# Nanobody designs against a CheY-like response regulator from Methanocella

Target sequence: MPMIECSPACRVGIAIVEDEKELVKVYEKAFSRRKIEICFIAYDGLEAVKLYLSCTPRPHAVLMDYRLPIMNGLEATSEIKKIDPEAKVIFLSADVSVRDDAMKAGAFAFLKKPASLKEILDTVQKALGRIPAV

Starting nanobody, numbered sequentially along the chain: QVQLQESGGGLVQAGGSLRLSCAASGRTFSRYTMGWFRQAPGKEREFVAAVRADDGSTYNADSVKGRFTISRDNAKNTVSLQMNSLKPEDTAVYYCAAIRPPPGSHRLTEYWGQGTQVTVSS

Backbone model:
């Protein structure tokens, strides 16, 4: 089978998947201060999948809230990992009982809500390779 | 603007096959990731299959993996969905979609067909 496509080599910043618009604004400001580019913003899980299916370049990491309308964050994580097995999904949930499911779906990390902005930023920077994951 | 029209829906017995087709009008077809989505009564619209604009890679939802095959023909501006081994739970309205985020934008540009009914009987 001839290879007619170029591998997308570059990735850009982070995708934010969060239905609370005011929280998205907080993340945008925090990421801007750290020079972290935002690849896309999705307000539900299905929108995240549609954006992931169509975006070029892809994000380095995805900040994924669990409770989302239409398609929850667990379902969206599963679909994104199939599209991009190297996607680094940082899963956020107030419900710790879904931690094992999130890790089985391929999440890079799980953060219990409420998580401080510092915890989120530290985890994002690990996913971006800016600081060691250990 | 992009206009999409689905065809090929209908009634089929479980275990049967059906081929959906989606004709796109507009000169920008090759720039769009093309997809099939479906919505069963009382459920949210869900992803079925997609083919990327840039590299032609295809993706299927788990519920249809191994049974459905998406393909696109940029010369004819069409996308198709071959559906094999159909099950009653595949019953839904199937929608063709053209999706693209504009460069440097957080917004999704999307166009949808009006849908075609697929009914799988026992």
């Amino acid at each position: 089978m001839p290879m007619i496509e170029c591998s997308p080599a570059c990735r850009v910043g982070i995708a934010i998947v969060e239905d609370e618009k005011e929280l998205v604004k907080v993340y945008e400001k925090a990421f801007s201060r750290r020079k972290i580019e935002i690849c896309f913003i999705a307000y539900d899980g299905l929108e995240a999948v549609k954006l992931y299916l169509s975006c070029t370049p892809r994000p380095h990491a995805v900040l994924m809230d669990y409770r989302l309308p239409i398609m929850n964050g667990l379902e969206a994580t599963s679909e994104i990992k199939k599209i991009d097995p190297e996607a680094k999904v940082i899963f956020l949930s107030a419900d710790v009982s879904v931690r094992d499911d999130a890790m089985k779906a391929g999440a890079f990390a799980f953060l219990k809500k409420p998580a401080s902005l510092k915890e989120i930023l530290d985890t994002v920077q690990k996913a971006l390779g800016r600081i060691p994951a250990v | 603007q992009v206009q999409l029209q689905e065809s090929g829906g209908g009634l089929v017995q479980a275990g049967g096959s059906l081929r959906l087709s989606c004709a796109a009008s507009g000169r920008t077809f090759s720039r769009y990731t093309m997809g099939w989505f479906r919505q069963a009564p009382g459920k949210e619209r869900e992803f079925v299959a997609a083919v990327r604009a840039d590299d032609g890679s295809t993706y299927n939802a788990d519920s249809v993996k191994g049974r459905f095959t998406i393909s696109r023909d940029n010369a004819k501006n069409t996308v198709s969905l071959q559906m094999n081994s159909l099950k009653p739970e595949d019953t839904a309205v199937y929608y063709c979609a053209a999706i693209r985020p504009p460069p440097g934008s957080h917004r999704l540009t999307e166009y949808w067909g009006q849908g075609t009914q697929v009914t799988v009987s026992s």

All structures and binding outcomes here are computed predictions, not measurements.

## Design 1: p.Asp55Arg and p.Tyr59Leu

Upon p.Asp55Arg and p.Tyr59Leu in the binder's CDR2, the complex is predicted to form far less readily, and the starting nanobody remains the running best. Asp55 has no lasting target contact, but Tyr59 rests against target Leu53 and Ile83 and hydrogen-bonds to Arg58. Leucine cannot make that bond, which may matter, although the charge reversal at 55 could also contribute. The variant has no reliable placement on the target.

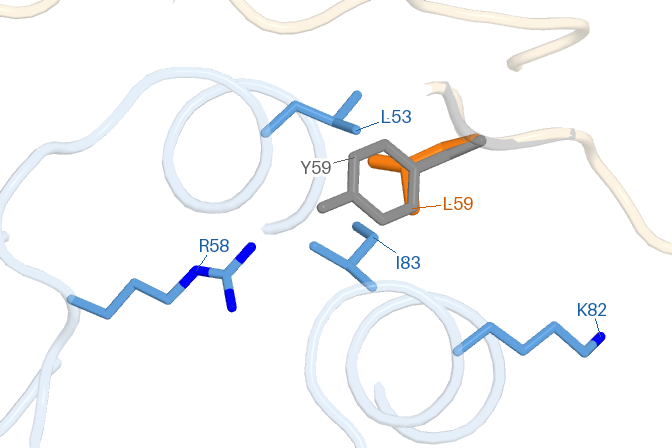
Close-up of p.Tyr59Leu laid onto the earlier pose, with the old side chain gray, the new one orange and target Leu53, Arg58, Lys82 and Ile83 blue. Here and below, any dashes link polar atoms that lie close in one sampled model; the text counts only contacts that most of the models share.

## Design 2: p.Pro101Leu and p.His106Lys

Built from the running best, the p.Pro101Leu and p.His106Lys variant is the stronger predicted binder and takes its place. In CDR3, Pro101 touches target Ser54 and Cys55, while leucine also reaches the hydrophobic Phe40 and Leu51. His106 lies against target Ile38 and Ile41. Lysine keeps Ile38, adds a salt bridge to Glu28 and forms a backbone-to-backbone hydrogen bond with Ile41.

Binder Arg107 also gains a bond to the Ile41 backbone and a salt bridge to target Glu47. A better-seated CDR3 plausibly outweighs a few packing contacts lost elsewhere, but neither mutation can be credited alone.

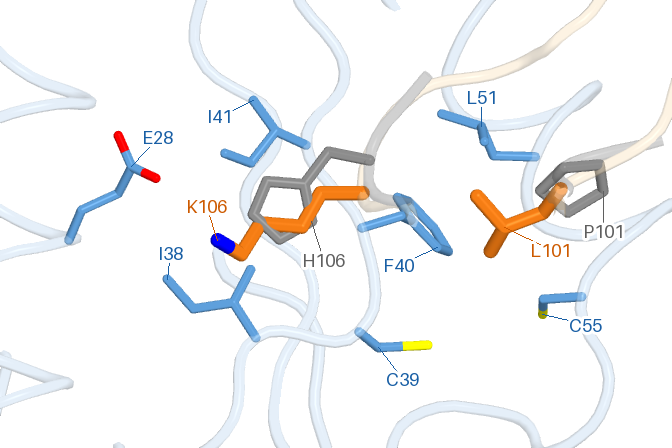
Close-up of p.Pro101Leu and p.His106Lys with target Glu28, Ile38 to Ile41, Leu51 and Cys55.

## Design 3: p.Ile99Val and p.Glu110Ser

Together, p.Ile99Val and p.Glu110Ser appear highly detrimental to predicted binding and are dropped. Both original CDR3 residues engage target Lys50, Ile99 by packing and Glu110 through a salt bridge. Valine is shorter and serine is uncharged, so both holds may weaken at once. No dependable pose emerges.

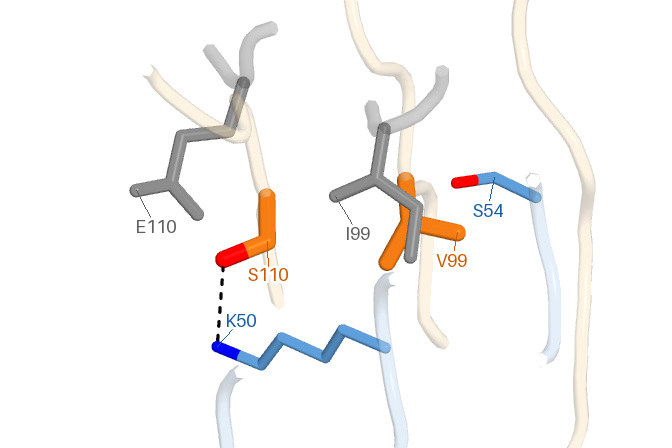
Close-up of p.Ile99Val and p.Glu110Ser with target Lys50 and Ser54.

## Design 4: p.Arg31Asp and p.Lys106Tyr

Upon p.Arg31Asp and p.Lys106Tyr, the modelled complex forms about as readily, so the running best stands. Binder position 31, in CDR1, has no consistent target contact in either form. Tyr106 gives up the salt bridge to target Glu28, but covers Ile38, Phe40 and Ile41 and keeps the backbone bond. Aromatic packing may make up for the lost charge.

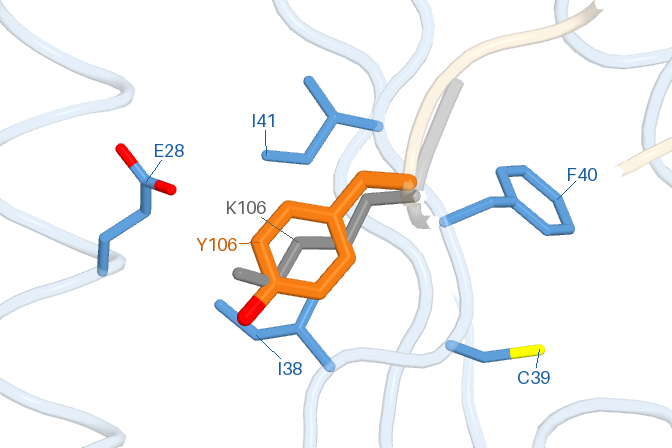
Close-up of p.Lys106Tyr with target Glu28 and Ile38 to Ile41.

## Design 5: p.Ile99Thr and p.Glu110Met

The p.Ile99Thr and p.Glu110Met variant is predicted to be a much weaker binder than the running best and is discarded. Threonine offers target Lys50 less nonpolar surface than isoleucine, and methionine, though long, cannot pair with its charge. Again the nanobody finds no convincing position. As in design 3, the two losses cannot be separated.

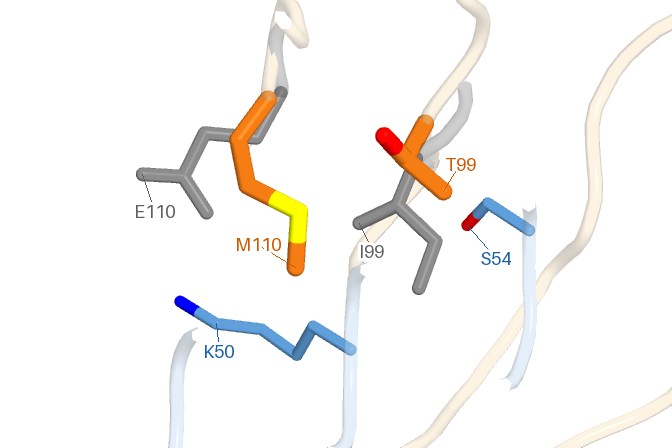
Close-up of p.Ile99Thr and p.Glu110Met laid onto the earlier pose, with target Lys50 and Ser54.

## Design 6: p.Lys106Arg

The p.Lys106Arg mutation appears inconsequential for predicted binding and is not kept. Arginine preserves the salt bridge to target Glu28 and packs against Ile38 and Ile41, as suits another long, positive side chain. Binder positions 106 and 107 lose their bonds to the Ile41 backbone, and Arg107 leaves target Tyr43, without an evident net cost.

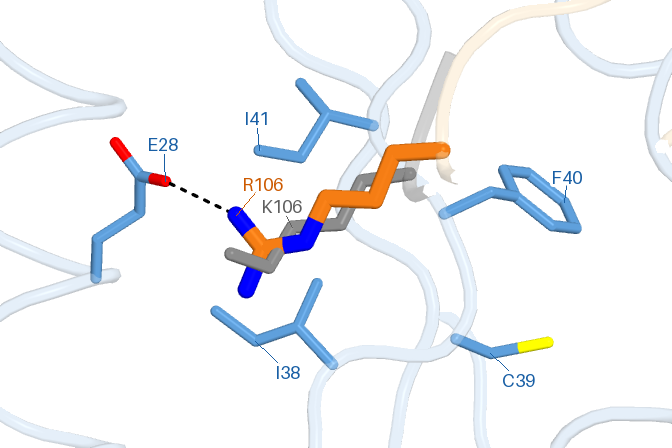
Close-up of p.Lys106Arg with target Glu28 and Ile38 to Ile41.

## Design 7: p.Ile99Phe

Upon p.Ile99Phe, the complex is predicted to form more readily, and this becomes the running best. Isoleucine contacts only target Lys50, whereas the larger ring spans Lys50 and Leu53. Extra nonpolar cover on this helix probably explains the gain, which comes even though binder Thr33 loses a hydrogen bond to the Leu53 backbone.

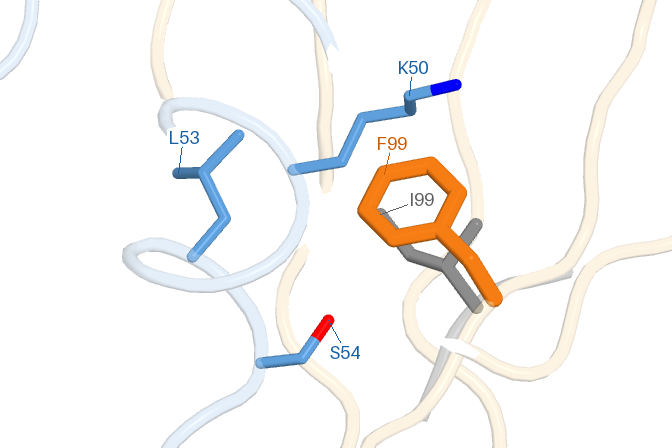
Close-up of p.Ile99Phe with target Lys50, Leu53 and Ser54.

## Design 8: p.Thr33Ile and p.Asp54Asn

Made from the running best, the p.Thr33Ile and p.Asp54Asn variant is by far the weaker predicted binder and is set aside. In CDR1, Ile33 packs against target Leu53 and Ser54, which threonine only grazes. In CDR2, Asn54 loses the aspartate's hydrogen bond to target Thr56 and merely brushes Thr56 and Met3.

Binder Arg31 and Arg100 pick up target Met3 and Glu5, respectively, while Lys106 loses its Glu28 salt bridge and Ile41 packing. This suggests an unfavorable adjustment across the interface, though its cause is unclear.

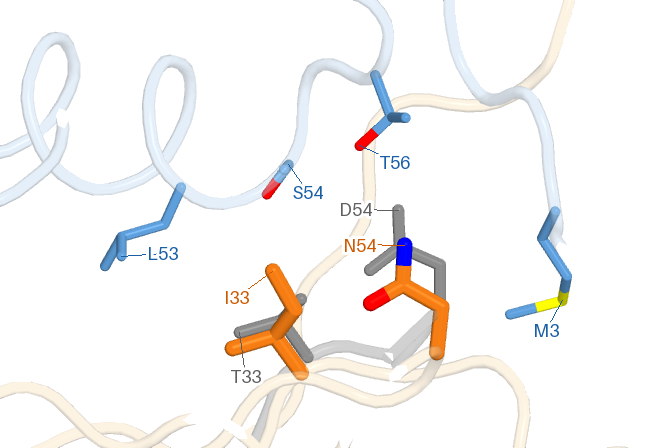
Close-up of p.Thr33Ile and p.Asp54Asn with target Met3, Leu53, Ser54 and Thr56.

## Design 9: p.Thr33Trp and p.Leu108Trp

The pair p.Thr33Trp and p.Leu108Trp appears very damaging to predicted binding and is not retained. Binder Thr33 sits at the edge of target Leu53 and Ser54, and CDR3 Leu108 fits against Lys50 and Leu51. Either tryptophan might crowd this helix, but with no trustworthy pose that remains an inference.

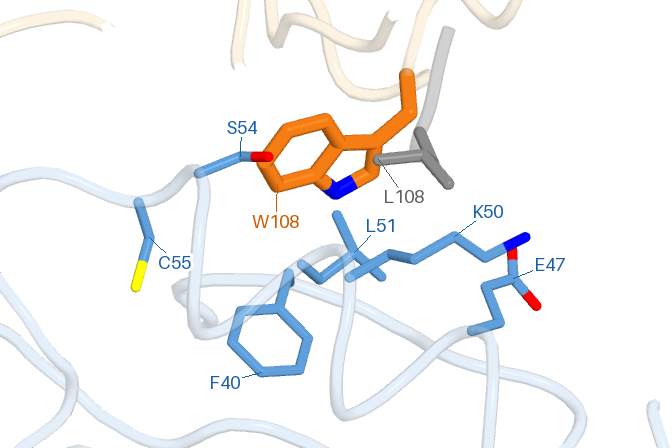
Close-up of p.Leu108Trp laid onto the earlier pose, with target Phe40, Glu47, Lys50, Leu51, Ser54 and Cys55.

## Design 10: p.Phe99Leu and p.Lys106Tyr

Upon p.Phe99Leu and p.Lys106Tyr, the computed complex forms about as readily, leaving the running best unchanged. Leu99 keeps target Lys50 but falls short of Leu53. Tyr106 retains Ile38, Ile41 and the backbone bond, without Glu28 or Phe40. Compensation may come from binder Thr33, which now packs and hydrogen-bonds with target Leu53, and binder Arg52, which gains a bond to the target Tyr52 backbone.

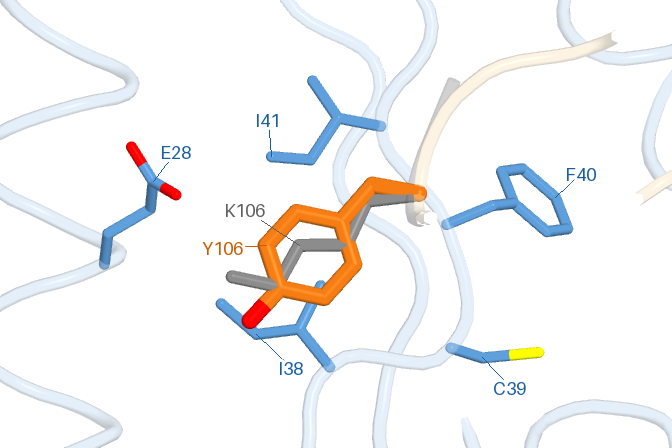
Close-up of p.Lys106Tyr with target Glu28 and Ile38 to Ile41.

## Design 11: p.Tyr59Trp and p.Phe99Asp

The p.Tyr59Trp and p.Phe99Asp variant is expected to bind far more weakly than the running best and goes no further. Both original rings lie on target Leu53, with Tyr59 also touching Ile83 and Phe99 touching Lys50. Tryptophan may be too bulky, while aspartate puts a charge beside a hydrophobic patch. No credible pose is available to tell these explanations apart.

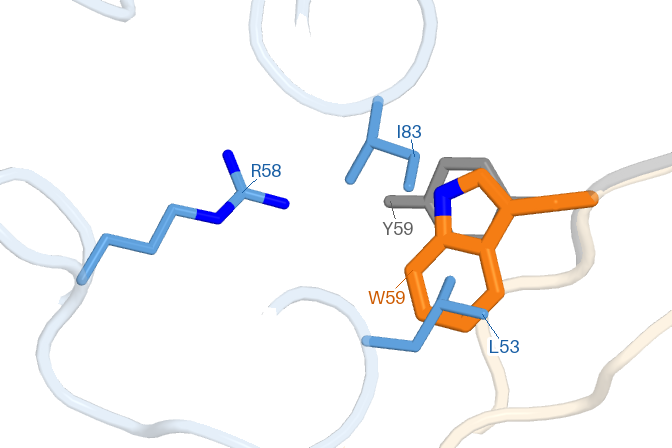
Close-up of p.Tyr59Trp laid onto the earlier pose, with target Leu53, Arg58 and Ile83.

## Design 12: p.Phe99Ile and p.Lys106His

Restoring two starting residues, p.Phe99Ile and p.Lys106His appear detrimental to predicted binding, so the running best holds. Ile99 no longer reaches target Leu53, consistent with design 7. His106 loses Glu28 and Phe40, but keeps its Ile38 and Ile41 contacts and adds a bond to the Ile38 backbone. Binder Thr33 and Arg52 gain the same contacts as in design 10, so those gains do not guarantee compensation.

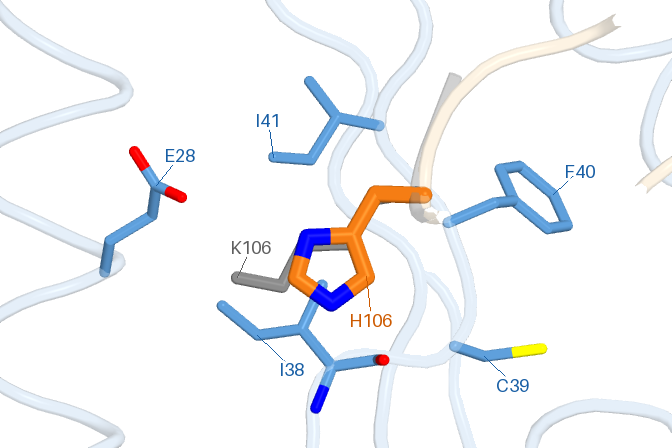
Close-up of p.Lys106His with target Glu28 and Ile38 to Ile41.

## Design 13: p.Asp54Phe and p.Ser105Leu

Upon p.Asp54Phe and p.Ser105Leu, the complex is predicted to form much less readily, and neither is kept. Phe54 trades the hydrogen bond to target Thr56 for packing on Met3 and Glu5. CDR3 position 105 only skims target Cys39 with either side chain. Binder Leu101 gains target Cys6 and Phe40, but, as in design 8, Arg100 pairs with Glu5 while Lys106 loses Glu28 and its Ile41 packing. Contacts with the target's N-terminus may come at the expense of a better CDR3 fit.

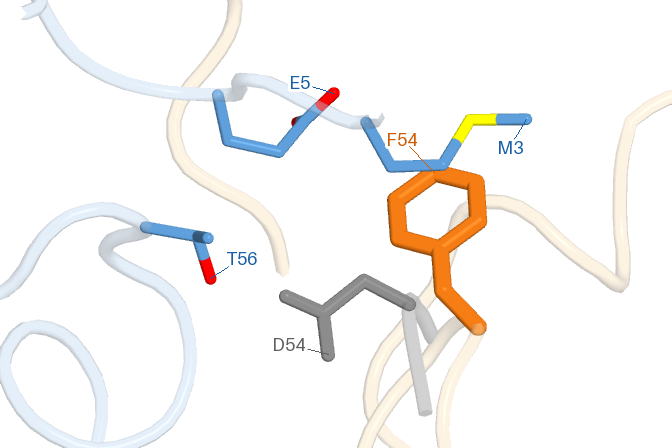
Close-up of p.Asp54Phe with target Met3, Glu5 and Thr56.

## Design 14: p.Leu101Phe

The p.Leu101Phe variant is predicted to be neither stronger nor weaker than the running best, which keeps leucine. The ring adds target Phe40 and Ser54 to the existing Leu51 and Cys55 contacts. However, binder Phe99 loses Leu53, and Lys106 loses Glu28 and Ile38. The extra bulk seems to redistribute contacts without improving the overall fit.

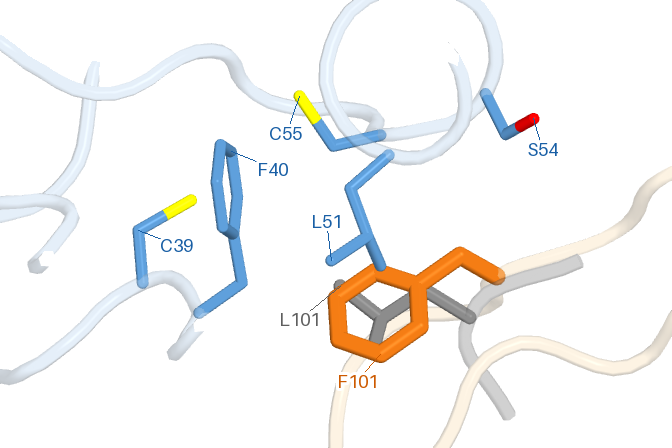
Close-up of p.Leu101Phe with target Cys39, Phe40, Leu51, Ser54 and Cys55.

## Design 15: p.Arg107Leu and p.Leu108Ile

In combination, p.Arg107Leu and p.Leu108Ile appear harmful to predicted binding and are dropped. Binder Arg107 bonds to the target Ile41 backbone, packs on Tyr43 and pairs with Glu47, whereas leucine holds no stable contact. The nanobody adopts a different pose, with Ile108 on target Leu46 instead of Lys50 and Leu51. Losing the arginine's polar anchors is a plausible cause.

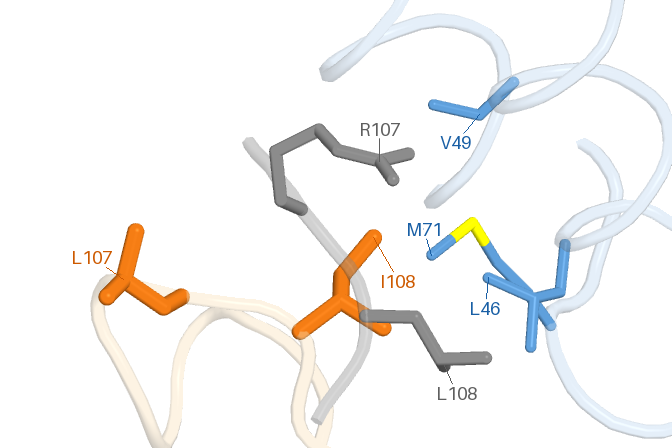
Close-up of p.Arg107Leu and p.Leu108Ile, with the old binder laid onto the new pose beside target Leu46, Val49 and Met71.

## Design 16: p.Lys106Tyr and p.Leu108Ile

Upon p.Lys106Tyr and p.Leu108Ile, the modelled complex forms about as readily, and the running best stays. Tyr106 loses target Glu28 but preserves the contacts with Ile38, Phe40 and Ile41. Ile108 keeps Lys50 and Leu51 and adds Glu47. Since isoleucine is tolerated here, p.Arg107Leu is the likelier source of the decline in design 15.

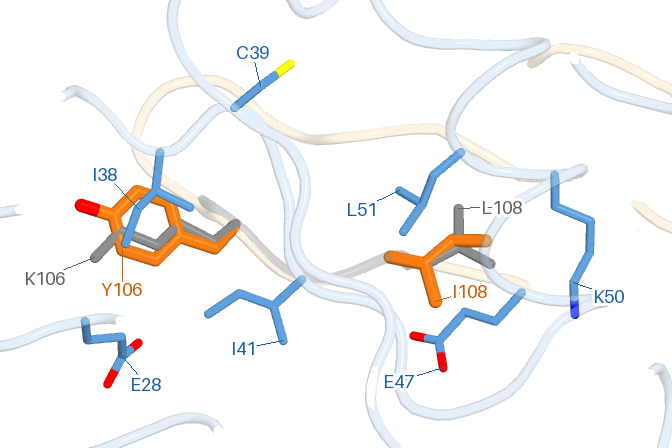
Close-up of p.Lys106Tyr and p.Leu108Ile with target Glu28, Ile38, Cys39, Ile41, Glu47, Lys50 and Leu51.

## Design 17: p.Asp54Ala and p.Thr109Glu

Built from the running best, the p.Asp54Ala and p.Thr109Glu variant is the stronger predicted binder and replaces it. Ala54 gives up the hydrogen bond to target Thr56, leaving only slight contact, and CDR3 position 109 has no persistent contact before or after. Binder Leu101 gains target Phe40, but the contacts do not really explain the improvement. Losing the Thr56 bond is therefore unlikely to account for designs 8 and 13 by itself.

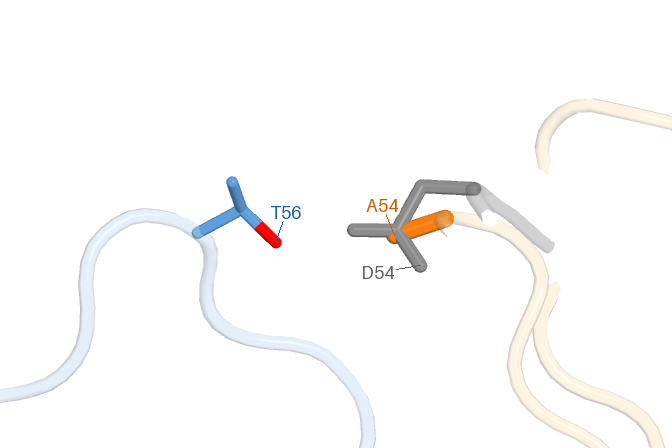
Close-up of p.Asp54Ala with target Thr56.

## Design 18: p.Lys106Arg

On this background, p.Lys106Arg appears inconsequential for predicted binding, and lysine stays. Arginine reproduces the salt bridge to target Glu28, the packing on Ile38, Phe40 and Ile41, and the backbone bond. The two residues seem interchangeable here.

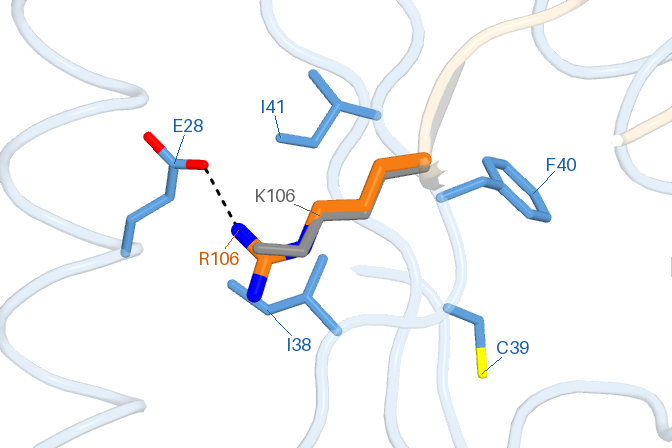
Close-up of p.Lys106Arg with target Glu28 and Ile38 to Ile41.

## What the predictions favor

The overall best is design 17, carrying p.Asp54Ala, p.Ile99Phe, p.Pro101Leu, p.His106Lys and p.Thr109Glu. Its interface is confidently modelled, and it is predicted to bind far better than the starting nanobody.

Final sequence: QVQLQESGGGLVQAGGSLRLSCAASGRTFSRYTMGWFRQAPGKEREFVAAVRAADGSTYNADSVKGRFTISRDNAKNTVSLQMNSLKPEDTAVYYCAAFRLPPGSKRLEEYWGQGTQVTVSS

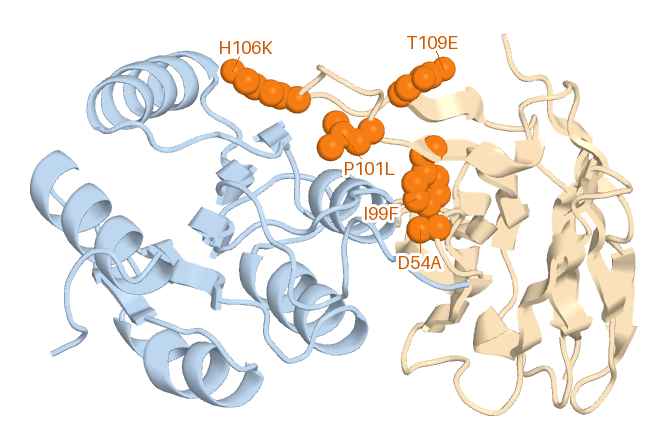
The whole final complex, with the target pale blue, the binder pale orange and side chains that differ from the start as orange spheres.

The predictions favor hydrophobic cover of the target helix around Lys50, Leu51 and Leu53. On the binder, that means phenylalanine at 99, leucine or phenylalanine at 101, and leucine or isoleucine at 108. In CDR2, Tyr59 covers target Leu53 and Ile83, while Arg52 hydrogen-bonds to Thr56 and the Leu53 and Cys55 backbones. Framework Phe37, Glu44 and Asp62 meet target Leu46, Ile70 and Lys82, respectively, although none is varied.

Charge pairs flank this core: binder Arg107 with target Glu47, and binder Glu110 with target Lys50. Both look worth preserving, though the evidence comes from paired mutations. Position 106 suits lysine, arginine or tyrosine lying along target Ile38 to Ile41, and its salt bridge to Glu28 is optional.

The predictions caution against small or polar residues at binder 99, replacing Tyr59, enlarging Thr33, tryptophan at 108, and changes that draw the binder toward the target's N-terminus. Each warning rests on combined mutations, so the individual effects remain uncertain.